Editing a minibinder against a MerR-like DNA-binding protein

The target is a MerR-like DNA-binding protein from Saccharopolyspora, and the sequence used may be one domain of it. Proteins of the MerR family are typically transcription regulators that bind DNA through a helix-turn-helix motif. The binder is a minibinder of 92 residues. Structures and outcomes alike were computed with a structure-prediction model, not measured in the laboratory.

Target sequence: MPIEASKAATVVRGIDDEAVTDDASPLISSTELAKKLGLARRTISHYAKEGLITPALVTPGGQYRWRYDDVVAEMRALAEKRRHERD
Starting design: SSEEEERRLVAPFELREFLLRAARRSPRARERAREFLEAARRGEDAEPYARALVAEVLEGEEAEETERALLSASKDMSKEELRNLLELVLSQ

This is the structural model for those sequences.
């Protein structure tokens, strides 16, 4: 039996904020994340490099894996913060 | 400064969010978003299309500020990104 990958994907650090999200959200690659966002993979890399988005995990080979909903929530929160920092 | 650079990095996502919300609101707004993205992707003058798109959902000073933000964000995006957003808008 796989010993931890599915558990890590299910119990992500944000569960205590009552995000009653479907646990069917898969971990996706940067390429798939870019496709879902309608952006280039290069842009996803830029967001990660600048710390604007947080990968759900990093594979042993150094590849990022993402949860789409978490990324969208992070980006929306950032956009709202910038809107409130009007001057 | 780093705030302005962060704004430039976030602007493509903000453009995405605006376009998708507009496209979901009505077929007319979706058509305006398509026209805007096509003009921007081709390197054509996108201002009239940005204005028409914004007019579907906003008024007054907020509309003028949003129009400028859309134009600025689209100029900072690659043709690949604009094509990807176009496909996303059309799938709404």
């Amino acid at each position: 039996m796989p010993i931890e990958a599915s558990k890590a994907a299910t119990v992500v650090r944000g569960i205590d904020d009552e995000a009653v999200t479907d646990d069917a959200s898969p971990l996706i690659s940067s390429t798939e994340l870019a496709k879902k966002l309608g952006l280039a993979r290069r842009t996803i890399s830029h967001y990660a490099k600048e710390g604007l988005i947080t990968p759900a995990l990093v594979t042993p080979g150094g590849q990022y894996r993402w949860r789409y909903d978490d990324v969208v929530a992070e980006m929306r929160a950032l956009a709202e913060k910038r809107r409130h920092e009007r001057d | 400064s780093s705030e302005e650079e962060e704004r430039r990095l976030v602007a493509p996502f903000e453009l995405r969010e605006f376009l998708l919300r507009a496209a979901r609101r009505s077929p007319r707004a979706r058509e305006r978003a398509r026209e805007f993205l096509e003009a921007a992707r081709r390197g054509e003058d996108a201002e009239p299309y940005a204005r028409a798109l914004v007019a579907e959902v906003l008024e007054g000073e907020e509309a003028e500020e949003t129009e400028r933000a859309l134009l600025s964000a689209s100029k900072d995006m690659s043709k690949e990104e604009l094509r990807n957003l176009l496909e996303l808008v059309l799938s709404q």

The starting design lay on the target through two of its helices, the first and the fifth. Along helix 1, binder Leu9 packed on target His46, Glu50 and Leu52, and its backbone hydrogen-bonded to target Tyr47. Binder Val10 lay on target Arg82, and binder Phe13 on target Met75 and Arg76. Binder Glu17 formed a salt bridge with target Arg76, while binder Arg16 hydrogen-bonded to target Tyr68 and to the backbone of target Lys36 and Leu37. From helix 5, binder Glu81 packed on target Leu39 and Ala40 and hydrogen-bonded to target Thr43, with binder Asn84 and Leu85 beside it on target Gly38. The target surface here is rich in lysine and arginine, with nonpolar patches between them. Each design below was compared with the current lead, meaning the best design up to that point.

With p.Glu80Gln, predicted binding came out weaker than for the starting design, which was the current lead. Binder Glu80, on helix 5, had only grazed target Ala40, and the glutamine version gave no reliable placement at the interface. So slight a contact does not explain the result. One inference is that a negative charge is useful beside so basic a surface, and glutamine removes it. The starting design remained the lead.

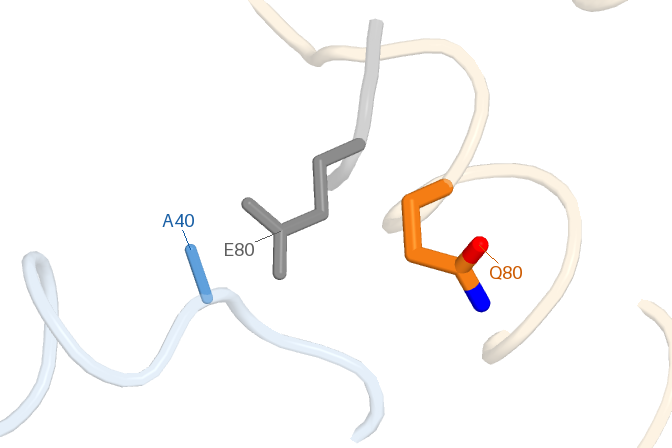
Close-up of p.Glu80Gln on the binder, with the old side chain in gray, the new one in orange and target Ala40 in blue. Here and below, any dashes link polar atoms that lie close in one sampled model; the text goes by what most predictions agree on, which may be fewer bonds.

The effect of p.Glu81Asp on target engagement was predicted to be a large improvement relative to the current lead. Binder Glu81 had packed on target Leu39 and Ala40 and hydrogen-bonded to target Thr43. Aspartate kept the bond to Thr43 and added one from its side chain to the backbone of Ala40. Nearby, binder Glu80 now packed on Ala40, Asn84 on Leu39 and Leu88 on Gly38. The likely reason is size: aspartate carries the same charge on a shorter side chain, which seems to suit this close contact. This design became the current lead.

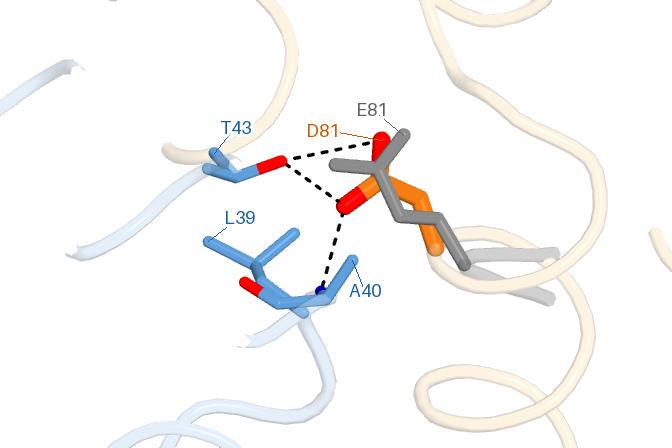
Close-up of p.Glu81Asp on the binder, with target Leu39, Ala40 and Thr43.

Next to the current lead, the variant with p.Glu64Ala and p.Leu88Gly was predicted to bind far worse. Binder Glu64, on helix 4, had no steady contact with the target, whereas binder Leu88, on helix 5, packed on target Gly38. The variant had no dependable pose. Glycine has no side chain to replace the leucine's nonpolar contact, which may have mattered, but the two edits were made together and neither can be blamed alone. The lead was unchanged.

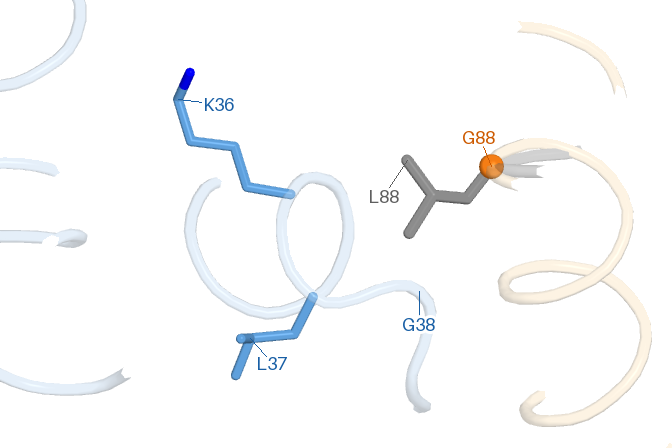
Close-up of p.Leu88Gly, the variant laid onto the earlier design's pose, with target Lys36, Leu37 and Gly38.

The model's best guess was that p.Phe13Met weakens binding, and by a wide margin. In the lead, binder Phe13 on helix 1 lay against target Met75 and Arg76. With methionine, the binder could not be placed with confidence. Methionine is also nonpolar, so greasiness alone was evidently not enough; the inference is that the broad, rigid aromatic ring fills this spot in a way a thin, flexible chain does not. Phenylalanine was kept.

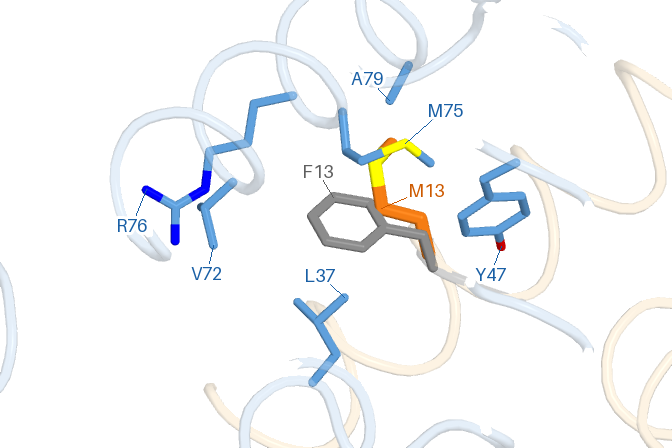
Close-up of p.Phe13Met, the variant laid onto the earlier design's pose, with target Leu37, Tyr47, Val72, Met75, Arg76 and Ala79.

As long as p.Glu17Val was included, the binder was predicted to underperform the current lead by far. Binder Glu17, one turn along helix 1 from Phe13, packed on target Arg76 and formed a salt bridge with it. Valine is uncharged and cannot make that bridge, and its loss is the probable reason the variant found no trustworthy pose. The lead stayed as it was.

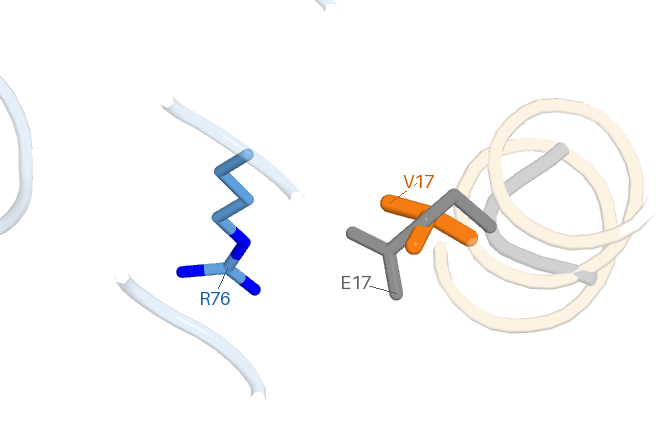
Close-up of p.Glu17Val on the binder, with target Arg76.

Once p.Glu6Met and p.Glu14Lys were considered together, binding was expected to decrease greatly relative to the current lead. Both residues sit on helix 1. Binder Glu6 had packed on target Leu52, and binder Glu14 had packed on target Ala79 and bridged to target Arg82. The pair left no convincing pose. Lysine would bring a positive charge towards an arginine, a plausible cause of trouble, but the share of each edit is unknown. The lead was not replaced.

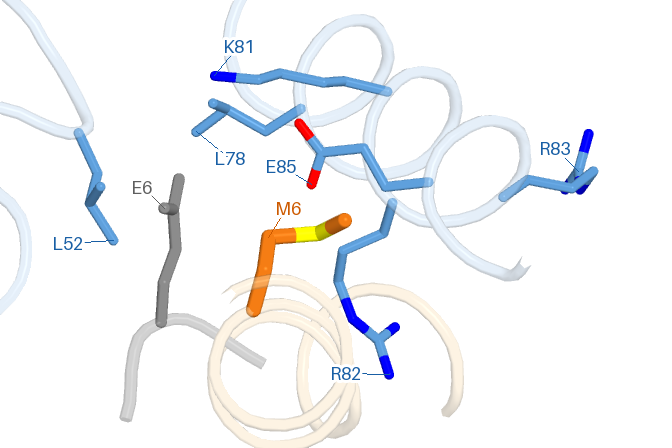
Close-up of p.Glu6Met, the variant laid onto the earlier design's pose, with target Leu52, Leu78, Lys81, Arg82, Arg83 and Glu85.

With p.Val10Ile and p.Glu65Arg, predicted binding came out stronger than for the current lead. Binder Val10, on helix 1, had packed on target Leu78, Ala79 and Arg82; isoleucine kept these contacts and also reached target Met75. Binder residue 65, on helix 4, had no steady contact before or after. The larger nonpolar side chain may account for the gain, although the edits were not separated. Both were carried forward in the new lead.

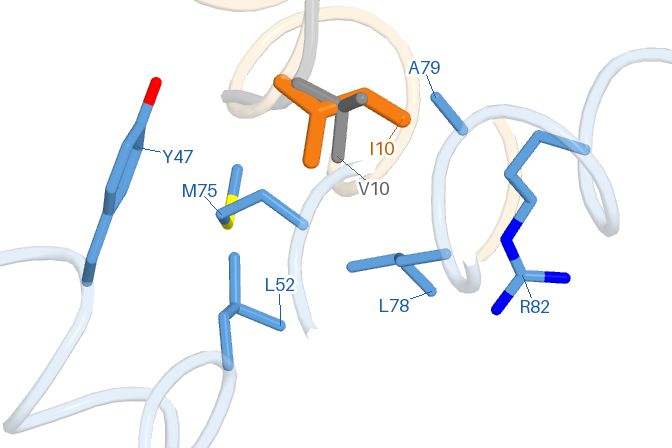
Close-up of p.Val10Ile on the binder, with target Tyr47, Leu52, Met75, Leu78, Ala79 and Arg82.

The effect of p.Ser78Glu on target engagement was predicted to be a large reduction relative to the current lead. Binder Ser78, in the loop before helix 5, had only brushed target Ala40, and glutamate made no lasting contact. The losses lay elsewhere: binder Arg16 no longer hydrogen-bonded to the backbone of target Lys36, and binder Leu88 came away from target Gly38. Perhaps the longer, charged side chain was poorly accommodated, but the local contacts do not show why. Serine was retained.

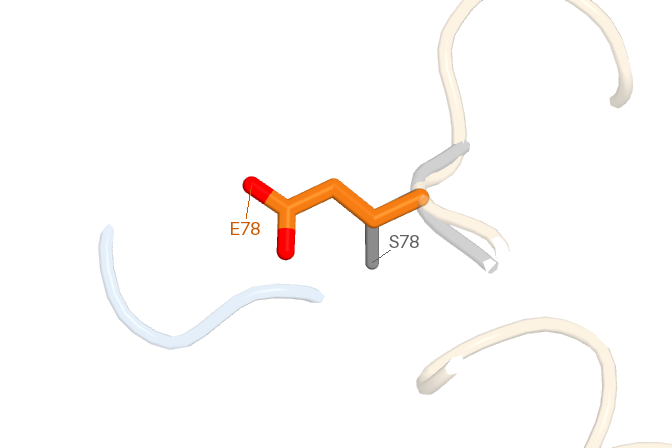
Close-up of p.Ser78Glu, the old binder laid onto the new pose, with no target residue close enough to be drawn.

Next to the current lead, the p.Pro12Ile variant was predicted to bind better. Binder residue 12, on helix 1, lay only marginally near target Leu39 and Tyr47 with either side chain, so its own contacts do not explain the gain. Around it, binder Glu5 gained a hydrogen bond to target His46 and packing on target Glu50, and binder Glu3 was no longer close to the like-charged target Glu85. Against that, binder Glu6 lost its salt bridge with target Arg82. The improvement may reflect this regrouping. Isoleucine at 12 joined the lead.

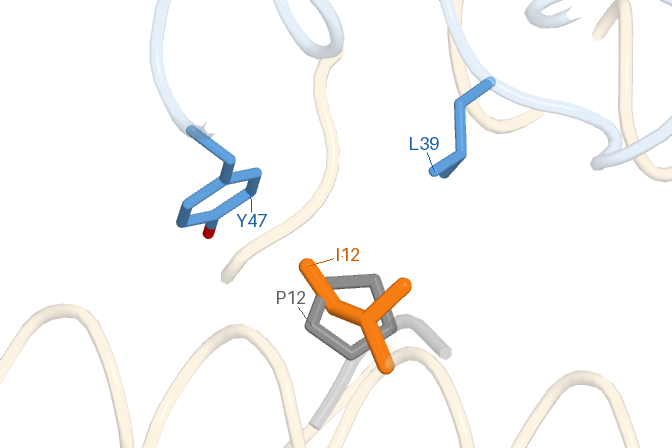
Close-up of p.Pro12Ile on the binder, with target Leu39 and Tyr47.

The model's guess was that p.Ile10Leu with p.Asp81Glu weakens binding severely. Leucine at binder position 10 touched the same target residues as isoleucine: Leu78, Ala79 and Arg82. At position 81, the longer glutamate kept the bond to the backbone of target Ala40 but lost the one to target Thr43. The pairing hides each edit's share, though the second reversed a change that had helped alone, and size is again a reasonable suspect. The lead held.

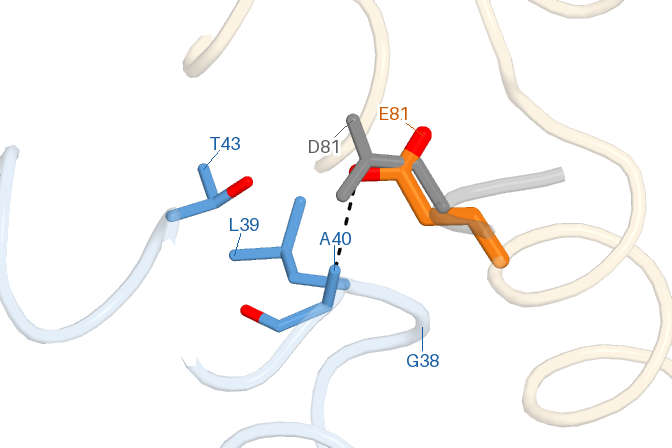
Close-up of p.Asp81Glu, from the design that also carried p.Ile10Leu, with target Gly38, Leu39, Ala40 and Thr43.

As long as p.Glu17Tyr and p.Asp81Ile were included, the binder was predicted to fall far short of the current lead. Binder Glu17 had bridged to target Arg76, and binder Asp81 had hydrogen-bonded to target Thr43 and the backbone of Ala40. Neither tyrosine nor isoleucine carries the negative charge those positions had, which may be why no firm pose emerged. The double edit cannot show which loss cost more. The lead stood.

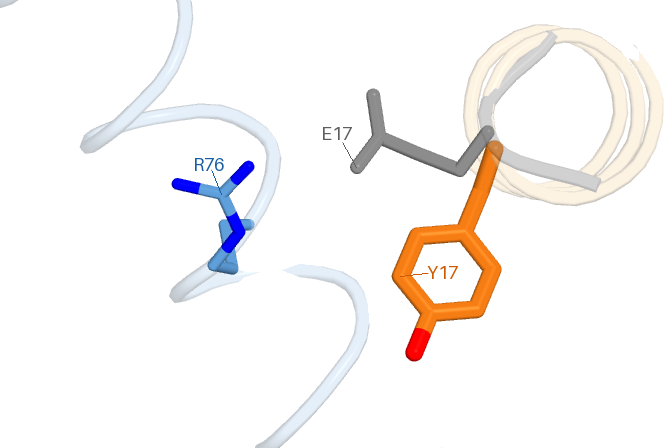
Close-up of p.Glu17Tyr, the variant laid onto the earlier design's pose, with target Arg76.

Once the p.Leu88Asp variant was considered, binding was expected to decrease greatly relative to the current lead. Binder Leu88 had packed on target Gly38; aspartate only skimmed target Lys35, Lys36 and Gly38. Binder Asp81 also lost its hydrogen bond to target Thr43. Nearby lysines might seem to invite an acid, yet the inference here is that nonpolar packing was worth more. Leucine stayed.

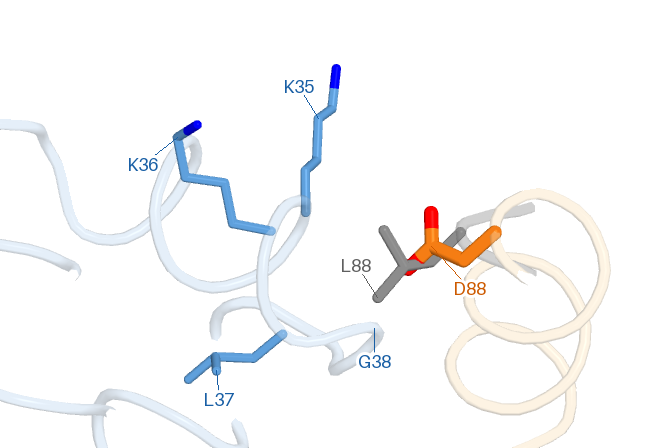
Close-up of p.Leu88Asp on the binder, with target Lys35, Lys36, Leu37 and Gly38.

With p.Asp81Glu and p.Leu88Gln, predicted binding came out far weaker than for the current lead. Glutamate at binder position 81 kept the bond to the backbone of target Ala40 but not that to Thr43. Glutamine at 88 left target Gly38 and packed on target Lys36 instead. Binder Glu80 and Asn84 also lost packing on target Ala40 and Leu39. A longer acid and a polar side chain in place of leucine may both have hurt, in unknown proportion. The lead was kept.

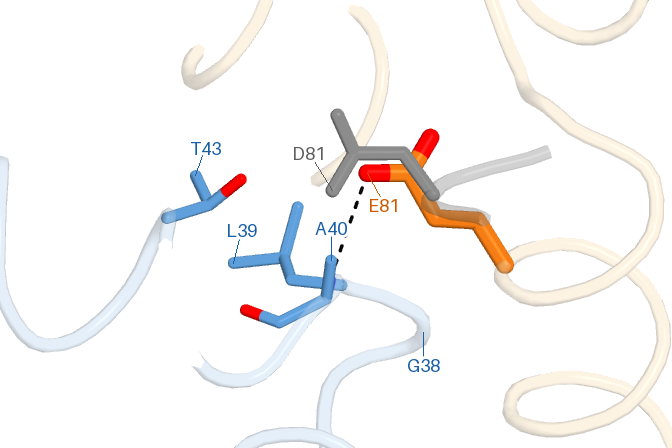
Close-up of p.Asp81Glu, from the design that also carried p.Leu88Gln, with target Gly38, Leu39, Ala40 and Thr43.

The effect of p.Glu47Arg and p.Asp81Glu on target engagement was predicted to be a large reduction relative to the current lead. Binder residue 47, on helix 3, had no steady contact in either form. Glutamate at 81 this time kept both hydrogen bonds, to target Thr43 and the backbone of Ala40, so counting bonds does not explain the drop. The extra length of glutamate remains a possible cause, but not a proven one. The lead was unaltered.

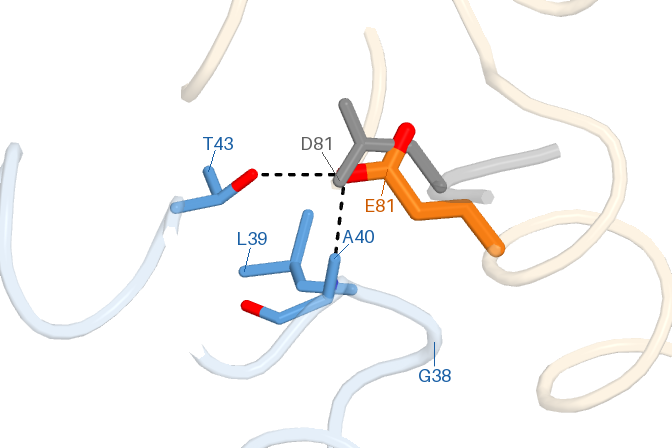
Close-up of p.Asp81Glu, from the design that also carried p.Glu47Arg, with target Gly38, Leu39, Ala40 and Thr43.

Next to the current lead, the variant with p.Glu14Pro and p.Glu17Asp was predicted to bind far worse. Aspartate at binder position 17 preserved the salt bridge with target Arg76. Proline at 14 could not preserve the one that glutamate had made with target Arg83, and it scarcely met target Ala79. That lost charge is the more visible damage, though the edits were not tested apart. Neither was adopted.

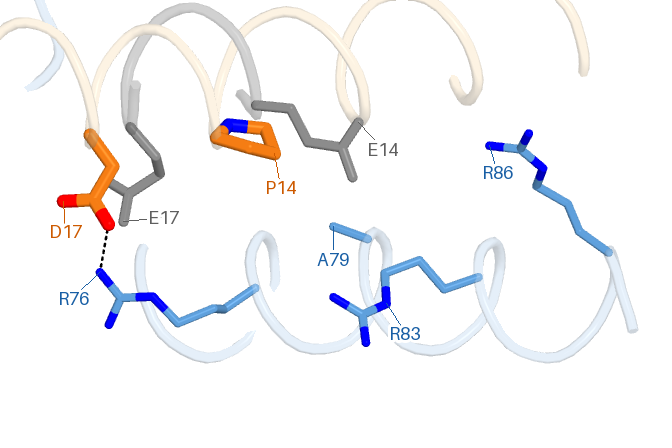
Close-up of p.Glu14Pro and p.Glu17Asp on the binder, with target Arg76, Ala79, Arg83 and Arg86.

The model's guess was that p.Arg7Gln leaves binding essentially unchanged. Binder Arg7, on helix 1, had packed on target Arg82 despite the like charge. Glutamine removed that clash of charges and still packed there. Perhaps the relief was small because the arginine was already tolerated. With no clear gain, the edit was not carried forward.

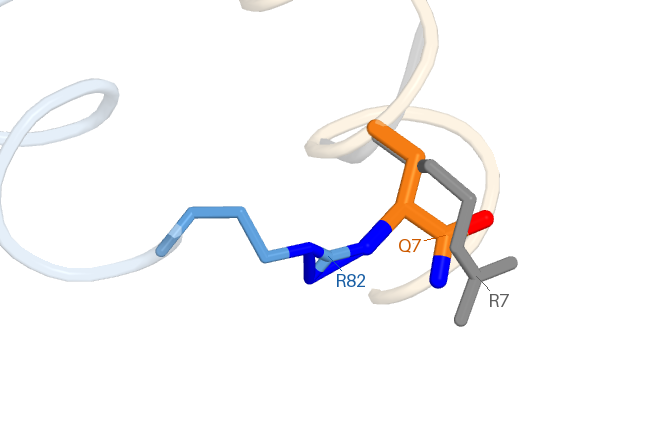
Close-up of p.Arg7Gln on the binder, with target Arg82.

The best design overall was therefore the lead carrying p.Glu81Asp, p.Val10Ile, p.Glu65Arg and p.Pro12Ile, predicted to bind far better than the starting design.

Final design: SSEEEERRLIAIFELREFLLRAARRSPRARERAREFLEAARRGEDAEPYARALVAEVLEGEEAERTERALLSASKDMSKEDLRNLLELVLSQ

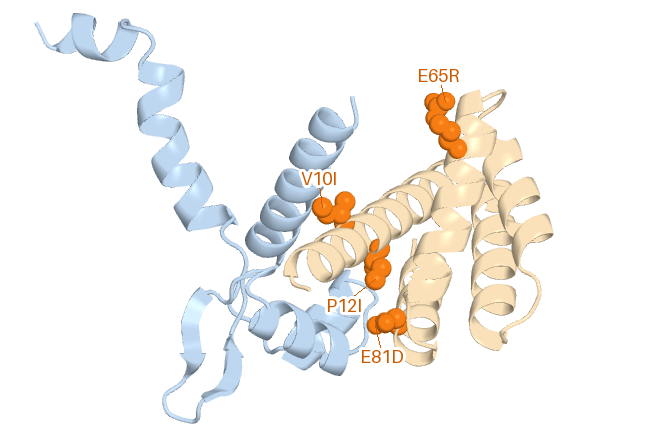
The whole final complex, with the target in pale blue, the binder in pale orange and the side chains that differ from the start as orange spheres.

Taken together, the predictions favor a binder that sets two helices on this target and matches its mix of nonpolar and basic surface. On helix 1, position 13 favors phenylalanine against target Val72, Met75 and Arg76; methionine was a poor substitute. Position 10 favors a nonpolar side chain over target Leu78, Ala79 and Arg82. Isoleucine served well there, though its gain came with a second edit and leucine was never tried alone. Position 17 favors an acid facing target Arg76: valine failed alone, while aspartate, tested only beside another edit, remains unsettled. An acid at 14 also looks useful near target Arg82 and Arg83, with the same caution. Isoleucine was preferred to proline at 12, for reasons its contacts do not reveal, and position 7 accepted either arginine or glutamine.

On helix 5, position 81 favors aspartate, the short acid, near target Leu39, Ala40 and Thr43. Every design that returned to glutamate fared far worse, though always with a companion edit. Position 88 favors leucine on target Gly38; aspartate failed there alone, and glycine and glutamine failed in combination. Position 80 favors keeping its negative charge, which in the final model pairs with target Arg42. What to avoid, on these predictions, is removing acids that face the target's arginines, putting polar groups where leucine packs, and placing a long charged side chain at loop position 78.